# Substitutions in a minibinder against a Mycena P-loop hydrolase

The target, a P-loop containing nucleoside triphosphate hydrolase protein from Mycena (possibly one domain of it): MDHLRVAVLGDEKVGRESFGSQFAMGRIMDNYDAGDPTQLEERDPYRRKITVDGKECFISIVTHESIPPANGDADAIVLMYSVTSRSSFEHLETHATAQKARYPDAVVILVGNRLDADQNPLDVTVEWRRRQVSTEEGEAAAQRLGYPFAETSAKTGEGVHAVIEELVGVVRARRKKPEKKGKRRRSVHCLIM

The starting design, a 63-residue minibinder with two helices: QEEEDARLLREFAREEREFFAYELKENPDASEGEVEMWARRARGRIARFARALRRRRARRARR

Predicted structure:
Amino acid sequence: MDHLRVAVLGDEKVGRESFGSQFAMGRIMDNYDAGDPTQLEERDPYRRKITVDGKECFISIVTHESIPPANGDADAIVLMYSVTSRSSFEHLETHATAQKARYPDAVVILVGNRLDADQNPLDVTVEWRRRQVSTEEGEAAAQRLGYPFAETSAKTGEGVHAVIEELVGVVRARRKKPEKKGKRRRSVHCLIM
Amino acid sequence: QEEEDARLLREFAREEREFFAYELKENPDASEGEVEMWARRARGRIARFARALRRRRARRARR
């Protein structure tokens, strides 16, 4: 059984905490209480066991800068922005540079998270959420950075498991063949939603 | 629904114990303090899950 250490990075309020809690709690919880931030024992990685390609894997996810991954390293990075926050999207390269320096060997996926209207419904005159970053813009940024891309809703759970499962697959492939990896099929099967 | 919530909590707690056992196996040199910290965090995650289940049940009962 393997263990995937994931760090979720990006601006504050893009949904990093909700991503971790939605993965660990599933669709049971709309309002997961992550605990009192002043109680260090309650600010710990989100954890869950899943099965990917018939093989079990432990997943741990850190979403806060003060809680490092196990042994101070990450196997995978979720680089996150909010589709309702242009500024979080514009900050992506700063975060990408910082994470590359801190976790040089980690596998990265770019994630555009959809925040629900509950976050700031004021002055909304239509019945749908205000999007500021198109899917196409996110896809283009991922292509420039050389990362796979996904959009998620951390509140509803849409896309959250798929992101983690893709990261498991990519990391497992890298671990089995850490030298030159030329399997084109893996690239084809790592579809961006 | 209370019976389903109890089942979900038991399953969640089982996974936490499996993860704890995995951490012990992969870190044979861990200090007693580190092991105690892992156990405390696992109990904390279980307690937070239980609270979330109770809050969901309370919301459903108020409809």

The site on the target includes a strand surface bearing His3, Arg47, Lys49 and Phe58, which faces the binder's first helix. The second helix meets the target's Met25, Ile28 and acidic residues such as Asp30, Glu42 and Asp44. All structures and binding effects here are computed predictions, not laboratory measurements. Each mutant is made from, and compared with, the incumbent, the best design so far.

Mutant 1. The substitution is glutamate 18 to leucine. In the binder's first helix, Glu18 forms a salt bridge with the target's Lys49 and rests against its Phe58. The predicted effect is unfavorable for binding. The mutant cannot be placed reliably on the target. Leucine could cover an aromatic ring but cannot pair with lysine, so the missing charge is a likely cause.

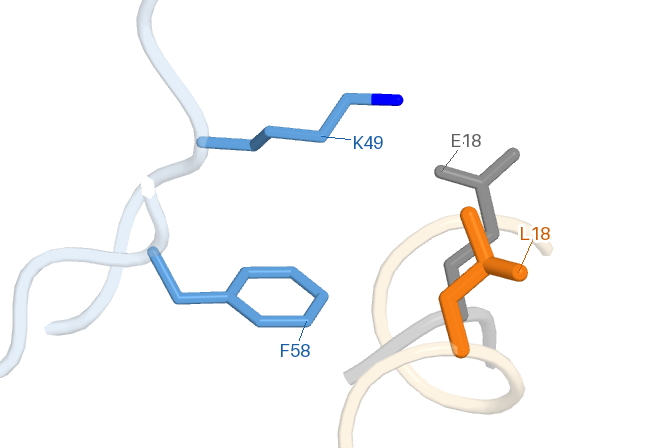
Glutamate 18 to leucine beside the target's Lys49 and Phe58, with the old side chain gray, the new one orange and target residues blue. These views use one predicted model apiece and draw its polar contacts as dashes; the text follows the consensus of the predictions, so the two can differ.

Mutant 2. The neighboring phenylalanine 19 goes to threonine. Phe19 lies against the target's His3, Arg47 and Phe58. Next to the incumbent, this mutant is predicted to bind far worse. No dependable pose emerges, probably because a short, polar side chain cannot fill the space the ring occupies.

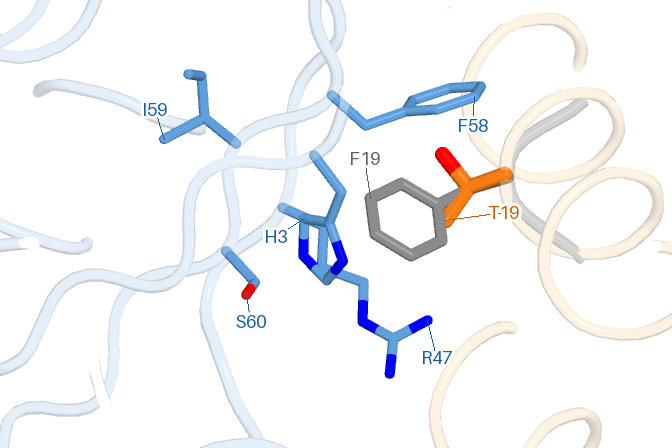
Phenylalanine 19 to threonine, laid onto the incumbent's pose, with the target's His3, Arg47 and Phe58.

Mutant 3. Phenylalanine 19 to glutamate comes with arginine 40 to lysine. Phe19 sits on the strand surface, while Arg40, in the second helix, only grazes the target's Glu41. Put simply, the pair is expected to make the binder stick far less tightly. Its position on the target is uncertain. Burying a carboxylate against the target's Phe58 could be costly even with Arg47 nearby, though the two substitutions cannot be separated.

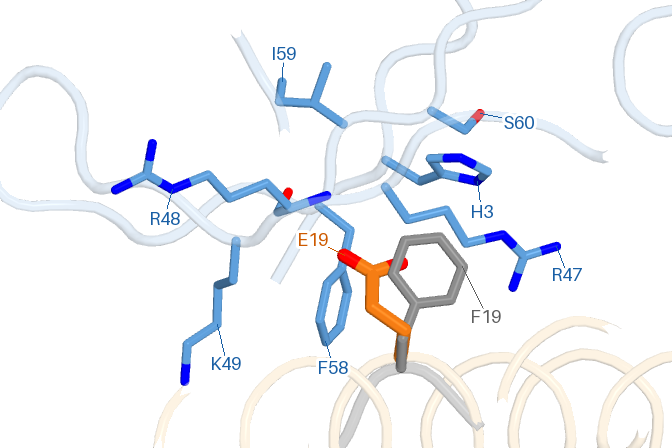
Phenylalanine 19 to glutamate, laid onto the incumbent's pose, with the target's His3, Arg47, Lys49 and Phe58.

Mutant 4. Glutamate 18 goes to lysine, and arginine 56 to leucine. Glu18 pairs with the target's Lys49, and Arg56, late in the second helix, leans on the target's Ile28. With both substitutions, the modelled complex is much less stable. It has no trustworthy pose. A positive charge facing Lys49 plausibly turns attraction into repulsion, and Leu56 may contribute too.

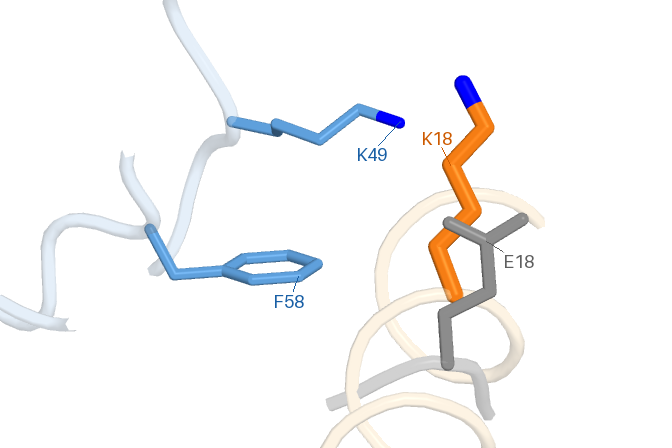
Glutamate 18 to lysine, with the target's Lys49 and Phe58.

Mutant 5. The substitution is phenylalanine 19 to glutamine, replacing the ring that meets the target's His3, Arg47 and Phe58. Judged against the incumbent, the mutant's predicted hold is far looser. Again no pose is convincing. Glutamine reaches further than threonine and is uncharged, which suggests that this spot needs a broad nonpolar face as well as length.

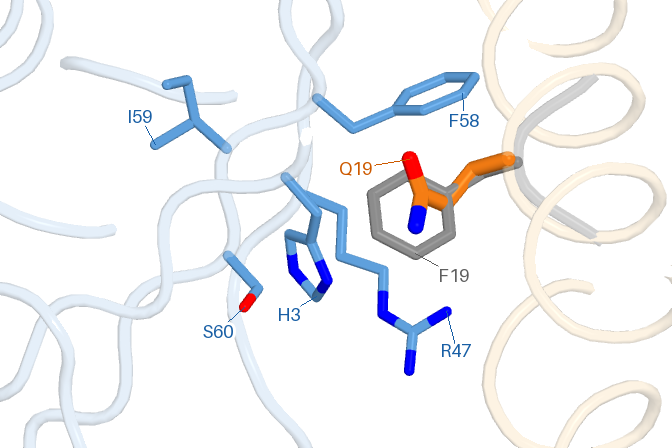
Phenylalanine 19 to glutamine, laid onto the incumbent's pose, with the target's His3, Arg47 and Phe58.

Mutant 6. Glutamate 18 to tyrosine is combined with phenylalanine 19 to methionine. Both original residues touch the target's Phe58, and Glu18 also pairs with its Lys49. The computed effect is unfavorable for binding, and the pose is unresolved. The loss is milder than with polar residues at 19, perhaps because nonpolar bulk remains, but neither substitution is isolated.

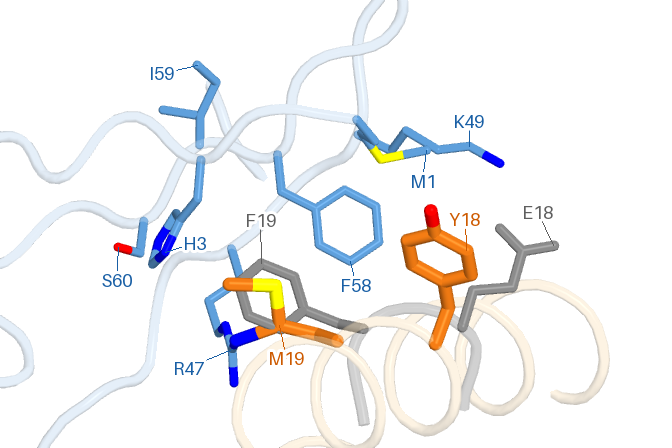
Glutamate 18 to tyrosine and phenylalanine 19 to methionine, with the target's His3, Arg47, Lys49 and Phe58.

Mutant 7. Arginine 45, in the second helix, goes to threonine. Arg45 forms a salt bridge with the target's Asp44 but also presses against its positively charged Arg47. Next to the incumbent, this mutant is predicted to bind better, and it takes over. Thr45 only brushes the target's Pro45 and Arg47. Elsewhere, the binder's Glu16 gains a salt bridge with Arg47, its Tyr22 reaches Met1, and its Arg41 settles on Pro45. Relieving repulsion around the target's Arg47 seems to be worth more than the lost salt bridge.

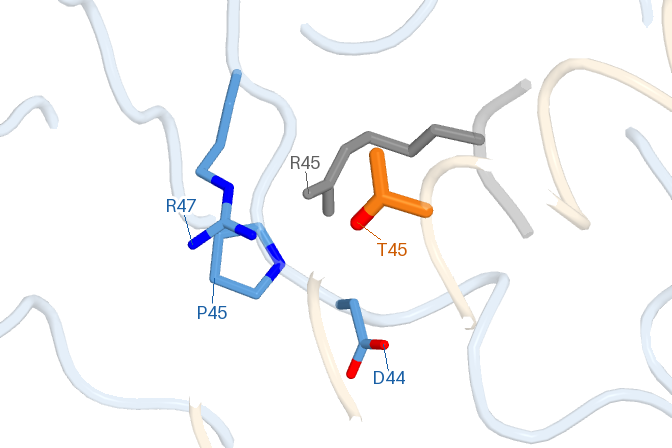
Arginine 45 to threonine, with the target's Asp44, Pro45 and Arg47.

Mutant 8. Leucine 8 goes to phenylalanine and tyrosine 22 to glutamine, both in the first helix. Leu8 hardly reaches the target's Ile28, while Tyr22 covers its Met1, His3 and Phe58. The pair is predicted to make the binder stick much less tightly. Phe8 meets the target's Ala24 and Met25, and Gln22 hydrogen-bonds to the Met1 backbone but leaves His3. The binder shifts: its Asp5 gains a salt bridge to the target's Arg27, its Glu23 loses one to Arg47, and its Glu18 nears the like-charged Glu56. Either the added bulk or the lost ring could be responsible.

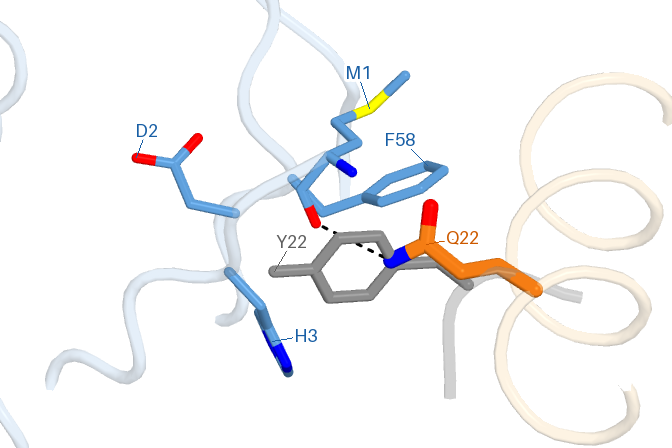
Tyrosine 22 to glutamine, with the target's Met1, Asp2, His3 and Phe58.

Mutant 9. The substitutions are glutamate 16 to glutamine and arginine 59 to tyrosine. Glu16 forms a salt bridge with the target's Arg47, and Arg59, near the end of the second helix, forms one with its Asp33. Assuming the binder acquires both, the complex is expected to be more stable, so both are carried forward. Gln16 hydrogen-bonds to the side chain and backbone of the target's Arg47, Tyr59 lies against its Asn31, and the binder's Arg56 gains contact with Asp30. An amide can both donate and accept hydrogen bonds, which may suit Arg47, but the credit belongs to the pair.

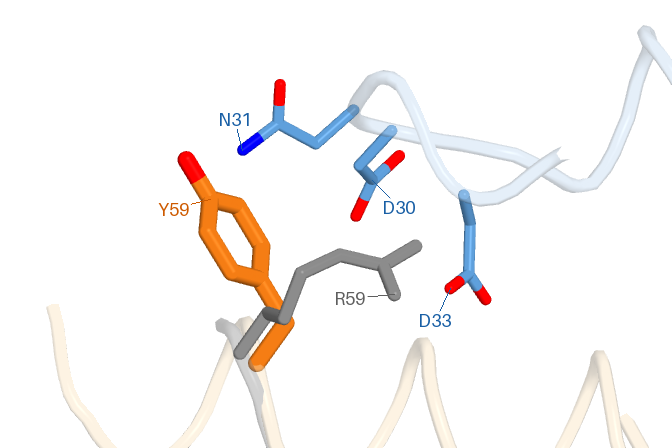
Arginine 59 to tyrosine, with the target's Asp30, Asn31 and Asp33.

Mutant 10. Alanine 42 goes to glycine. This second-helix residue makes only glancing contact with the target's Arg47. Judged against the incumbent, the modelled hold is looser. Gly42 makes the same marginal contact, so the interface offers no explanation. Glycine's flexibility may weaken the helix.

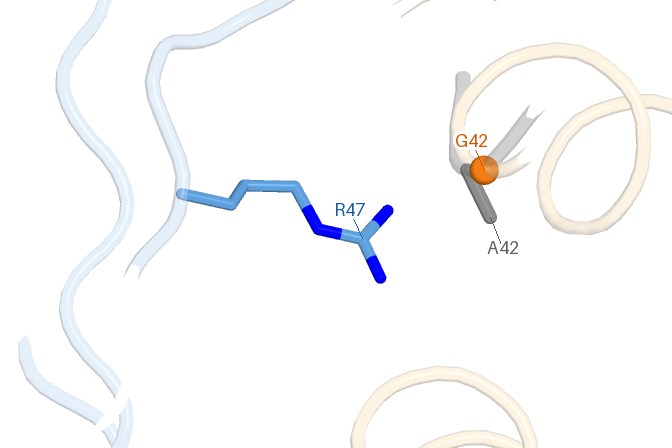
Alanine 42 to glycine, with the target's Arg47.

Mutant 11. Phenylalanine 19 to methionine is paired with arginine 60 to leucine. Phe19 now touches the target's Ile59 as well as His3, Arg47 and Phe58, and Arg60 forms a salt bridge with its Asp30. The predicted effect is strongly unfavorable for binding. The pose moves, with Met19 meeting the target's Arg47, Arg48 and Phe58 but neither His3 nor Ile59. Leu60 has no lasting contact, and the binder's Arg56 also leaves Asp30. Weakening two separate parts of the interface probably accounts for the loss, in unknown shares.

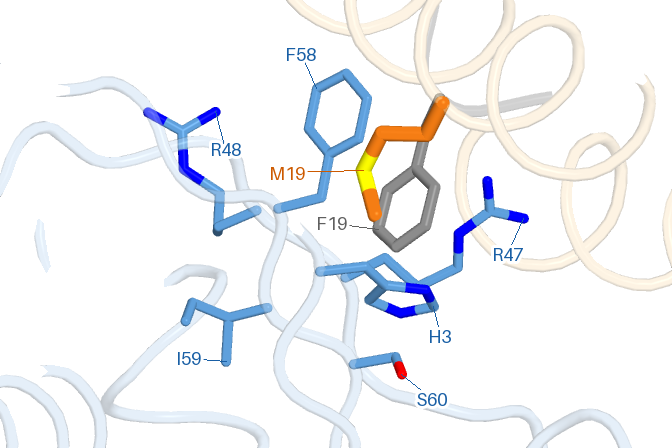
Phenylalanine 19 to methionine, with the target's His3, Arg47, Arg48, Phe58 and Ile59.

Mutant 12. The binder's arginine 48 goes to phenylalanine. From the second helix, this arginine contacts the target's Met25, Asp44 and Tyr46 and hydrogen-bonds to the backbone of Asp44 and Pro45. Next to the incumbent, the mutant is computed to bind worse. Phe48 rests on the target's Met25, Pro37 and Pro45, and the binder's Thr45 replaces its Arg41 against that last proline. The ring cannot supply the backbone hydrogen bonds, which probably outweigh the new packing.

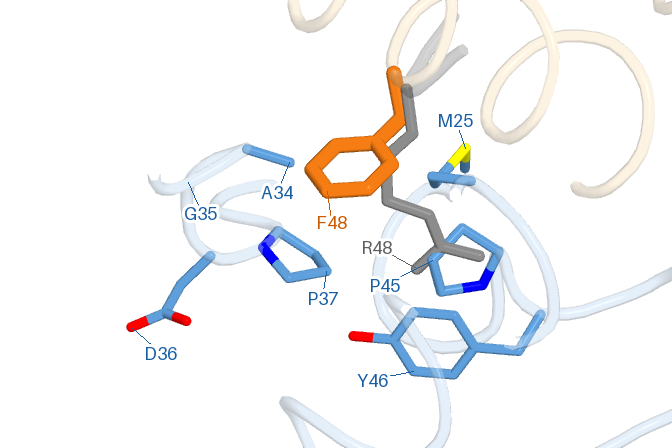
Arginine 48 to phenylalanine, with the target's Met25, Pro37, Pro45 and Tyr46.

Mutant 13. Arginine 41, also in the second helix, goes to glycine. Arg41 lies against the target's Pro45 and hydrogen-bonds to the backbone of its Pro68. Put simply, the substitution is predicted to make the binder stick far less tightly. Gly41 merely skims the target's Asp44 and Arg47. Losing a long side chain that reaches the loops, while also loosening the helix, could explain the size of the effect.

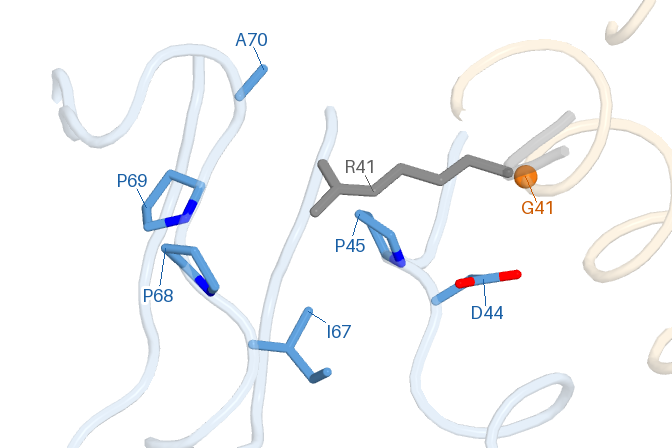
Arginine 41 to glycine, with the target's Asp44, Pro45 and Pro68.

Mutant 14. Phenylalanine 12, in the first helix, goes to methionine. In the incumbent, Phe12 has only faint contact with the target's Ala24 and Arg47. With methionine there, the complex is predicted to be more stable, and this mutant becomes the incumbent. Met12 has no consistent contact with the target, so the contacts do not explain the gain. A flexible side chain might let the helices settle more easily.

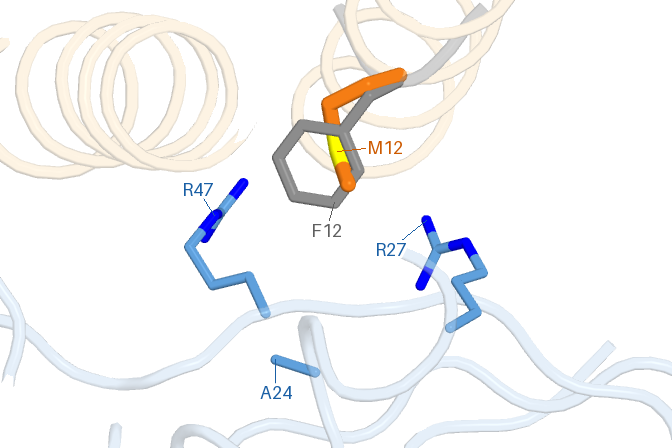
Phenylalanine 12 to methionine, with the target's Ala24, Arg27 and Arg47.

Mutant 15. Arginine 63 goes to isoleucine. This terminal residue lies beyond the second helix and has no persistent contact with the target. Judged against the incumbent, the predicted hold is neither appreciably firmer nor looser, and Arg63 stays. Ile63 is equally detached, which likely explains the indifference.

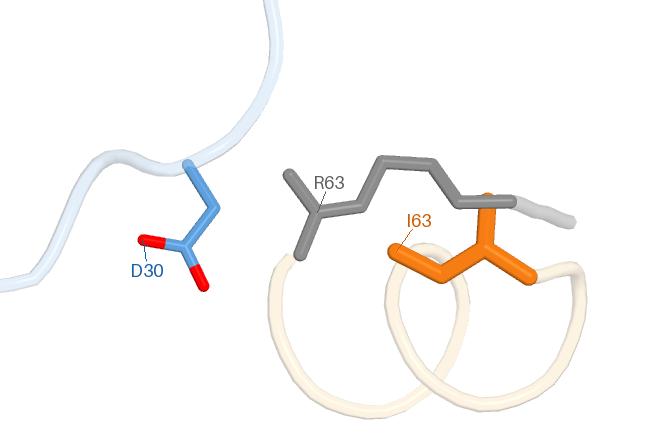
Arginine 63 to isoleucine, with the target's Asp30.

Mutant 16. Phenylalanine 19 to leucine comes with lysine 25 to arginine. Phe19 spans the target's His3, Arg47, Phe58 and Ile59, while Lys25, late in the first helix, makes no regular contact. The computed effect is strongly unfavorable for binding. Leu19 keeps only the target's Arg47 and Phe58, Arg25 finds no partner, and the binder's Tyr22 loses contact with Asp2. Thinner coverage of the strands is a plausible cause, though this mutant alone cannot apportion the loss.

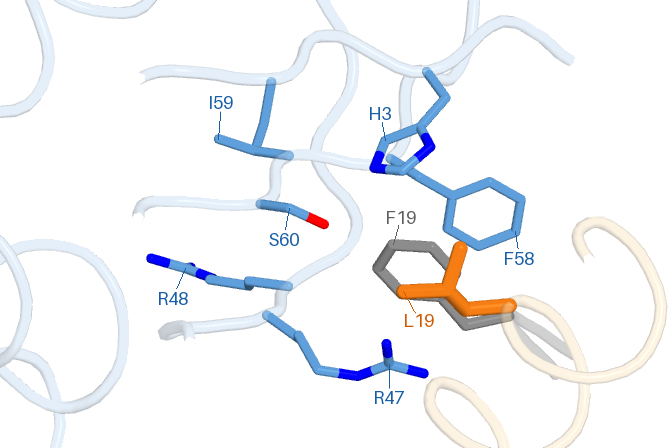
Phenylalanine 19 to leucine, with the target's His3, Arg47, Phe58 and Ile59.

Mutant 17. Phenylalanine 19 goes to leucine alone, replacing the same ring against the target's His3, Arg47, Phe58 and Ile59. Next to the incumbent, this mutant is predicted to bind worse. Leu19 again misses His3 and Ile59, although the binder's Arg51 gains contact with the target's Glu41. Leucine appears too small to stand in for the ring. The loss is smaller than in mutant 16, suggesting that Arg25 adds a cost there, for no clear structural reason.

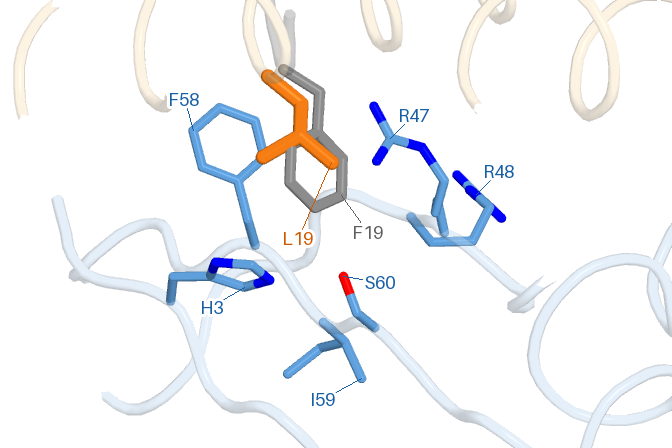
Phenylalanine 19 to leucine as a single substitution, with the target's His3, Arg47, Phe58 and Ile59.

The best design is mutant 14, which carries phenylalanine 12 to methionine, glutamate 16 to glutamine, arginine 45 to threonine and arginine 59 to tyrosine. It is predicted to bind far better than the starting design, and its interface is modelled with confidence.

Its sequence: QEEEDARLLREMAREQREFFAYELKENPDASEGEVEMWARRARGTIARFARALRRRRAYRARR

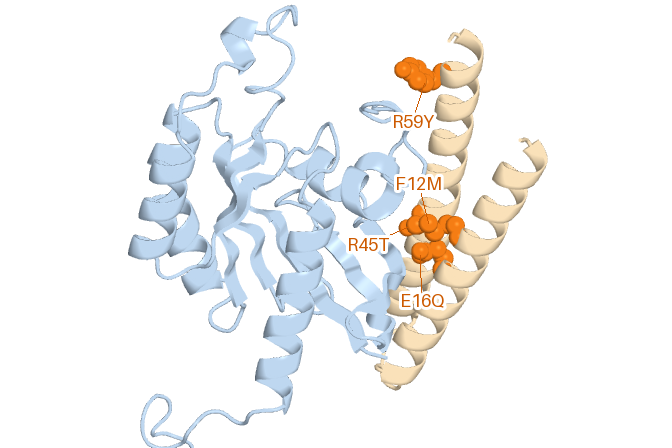
The final complex, with the target pale blue, the binder pale orange and the side chains that differ from the start as orange spheres.

On the target's strands, the predictions favor a broad aromatic side chain at binder position 19, where every mutant lacking phenylalanine fares worse. Beside it, they favor an acid at 18 to pair with the target's Lys49, and probably a ring at 22, though Tyr22 is changed only in a pair. The target's Arg47 is best met by neutral or acidic partners, here Gln16, Glu23 and Thr45.

Along the second helix, the predictions favor arginines at 41 and 48, long enough to pack around the target's Pro45 and hydrogen-bond to its backbone nearby. The binder's Phe49 and Leu53 cover the target's Met25 and Ile28 patch, and its Arg51, Arg55 and Arg60 pair with Glu41, Glu42, Asp33 and Asp30, although none of these five binder residues is varied alone. Methionine is preferred to phenylalanine at 12, Tyr59 is supported only together with Gln16, and position 63 seems tolerant. The things to avoid are a smaller or polar residue at 19, loss of the acid at 18, a positive charge crowding the target's Arg47, and glycine at 41 or 42.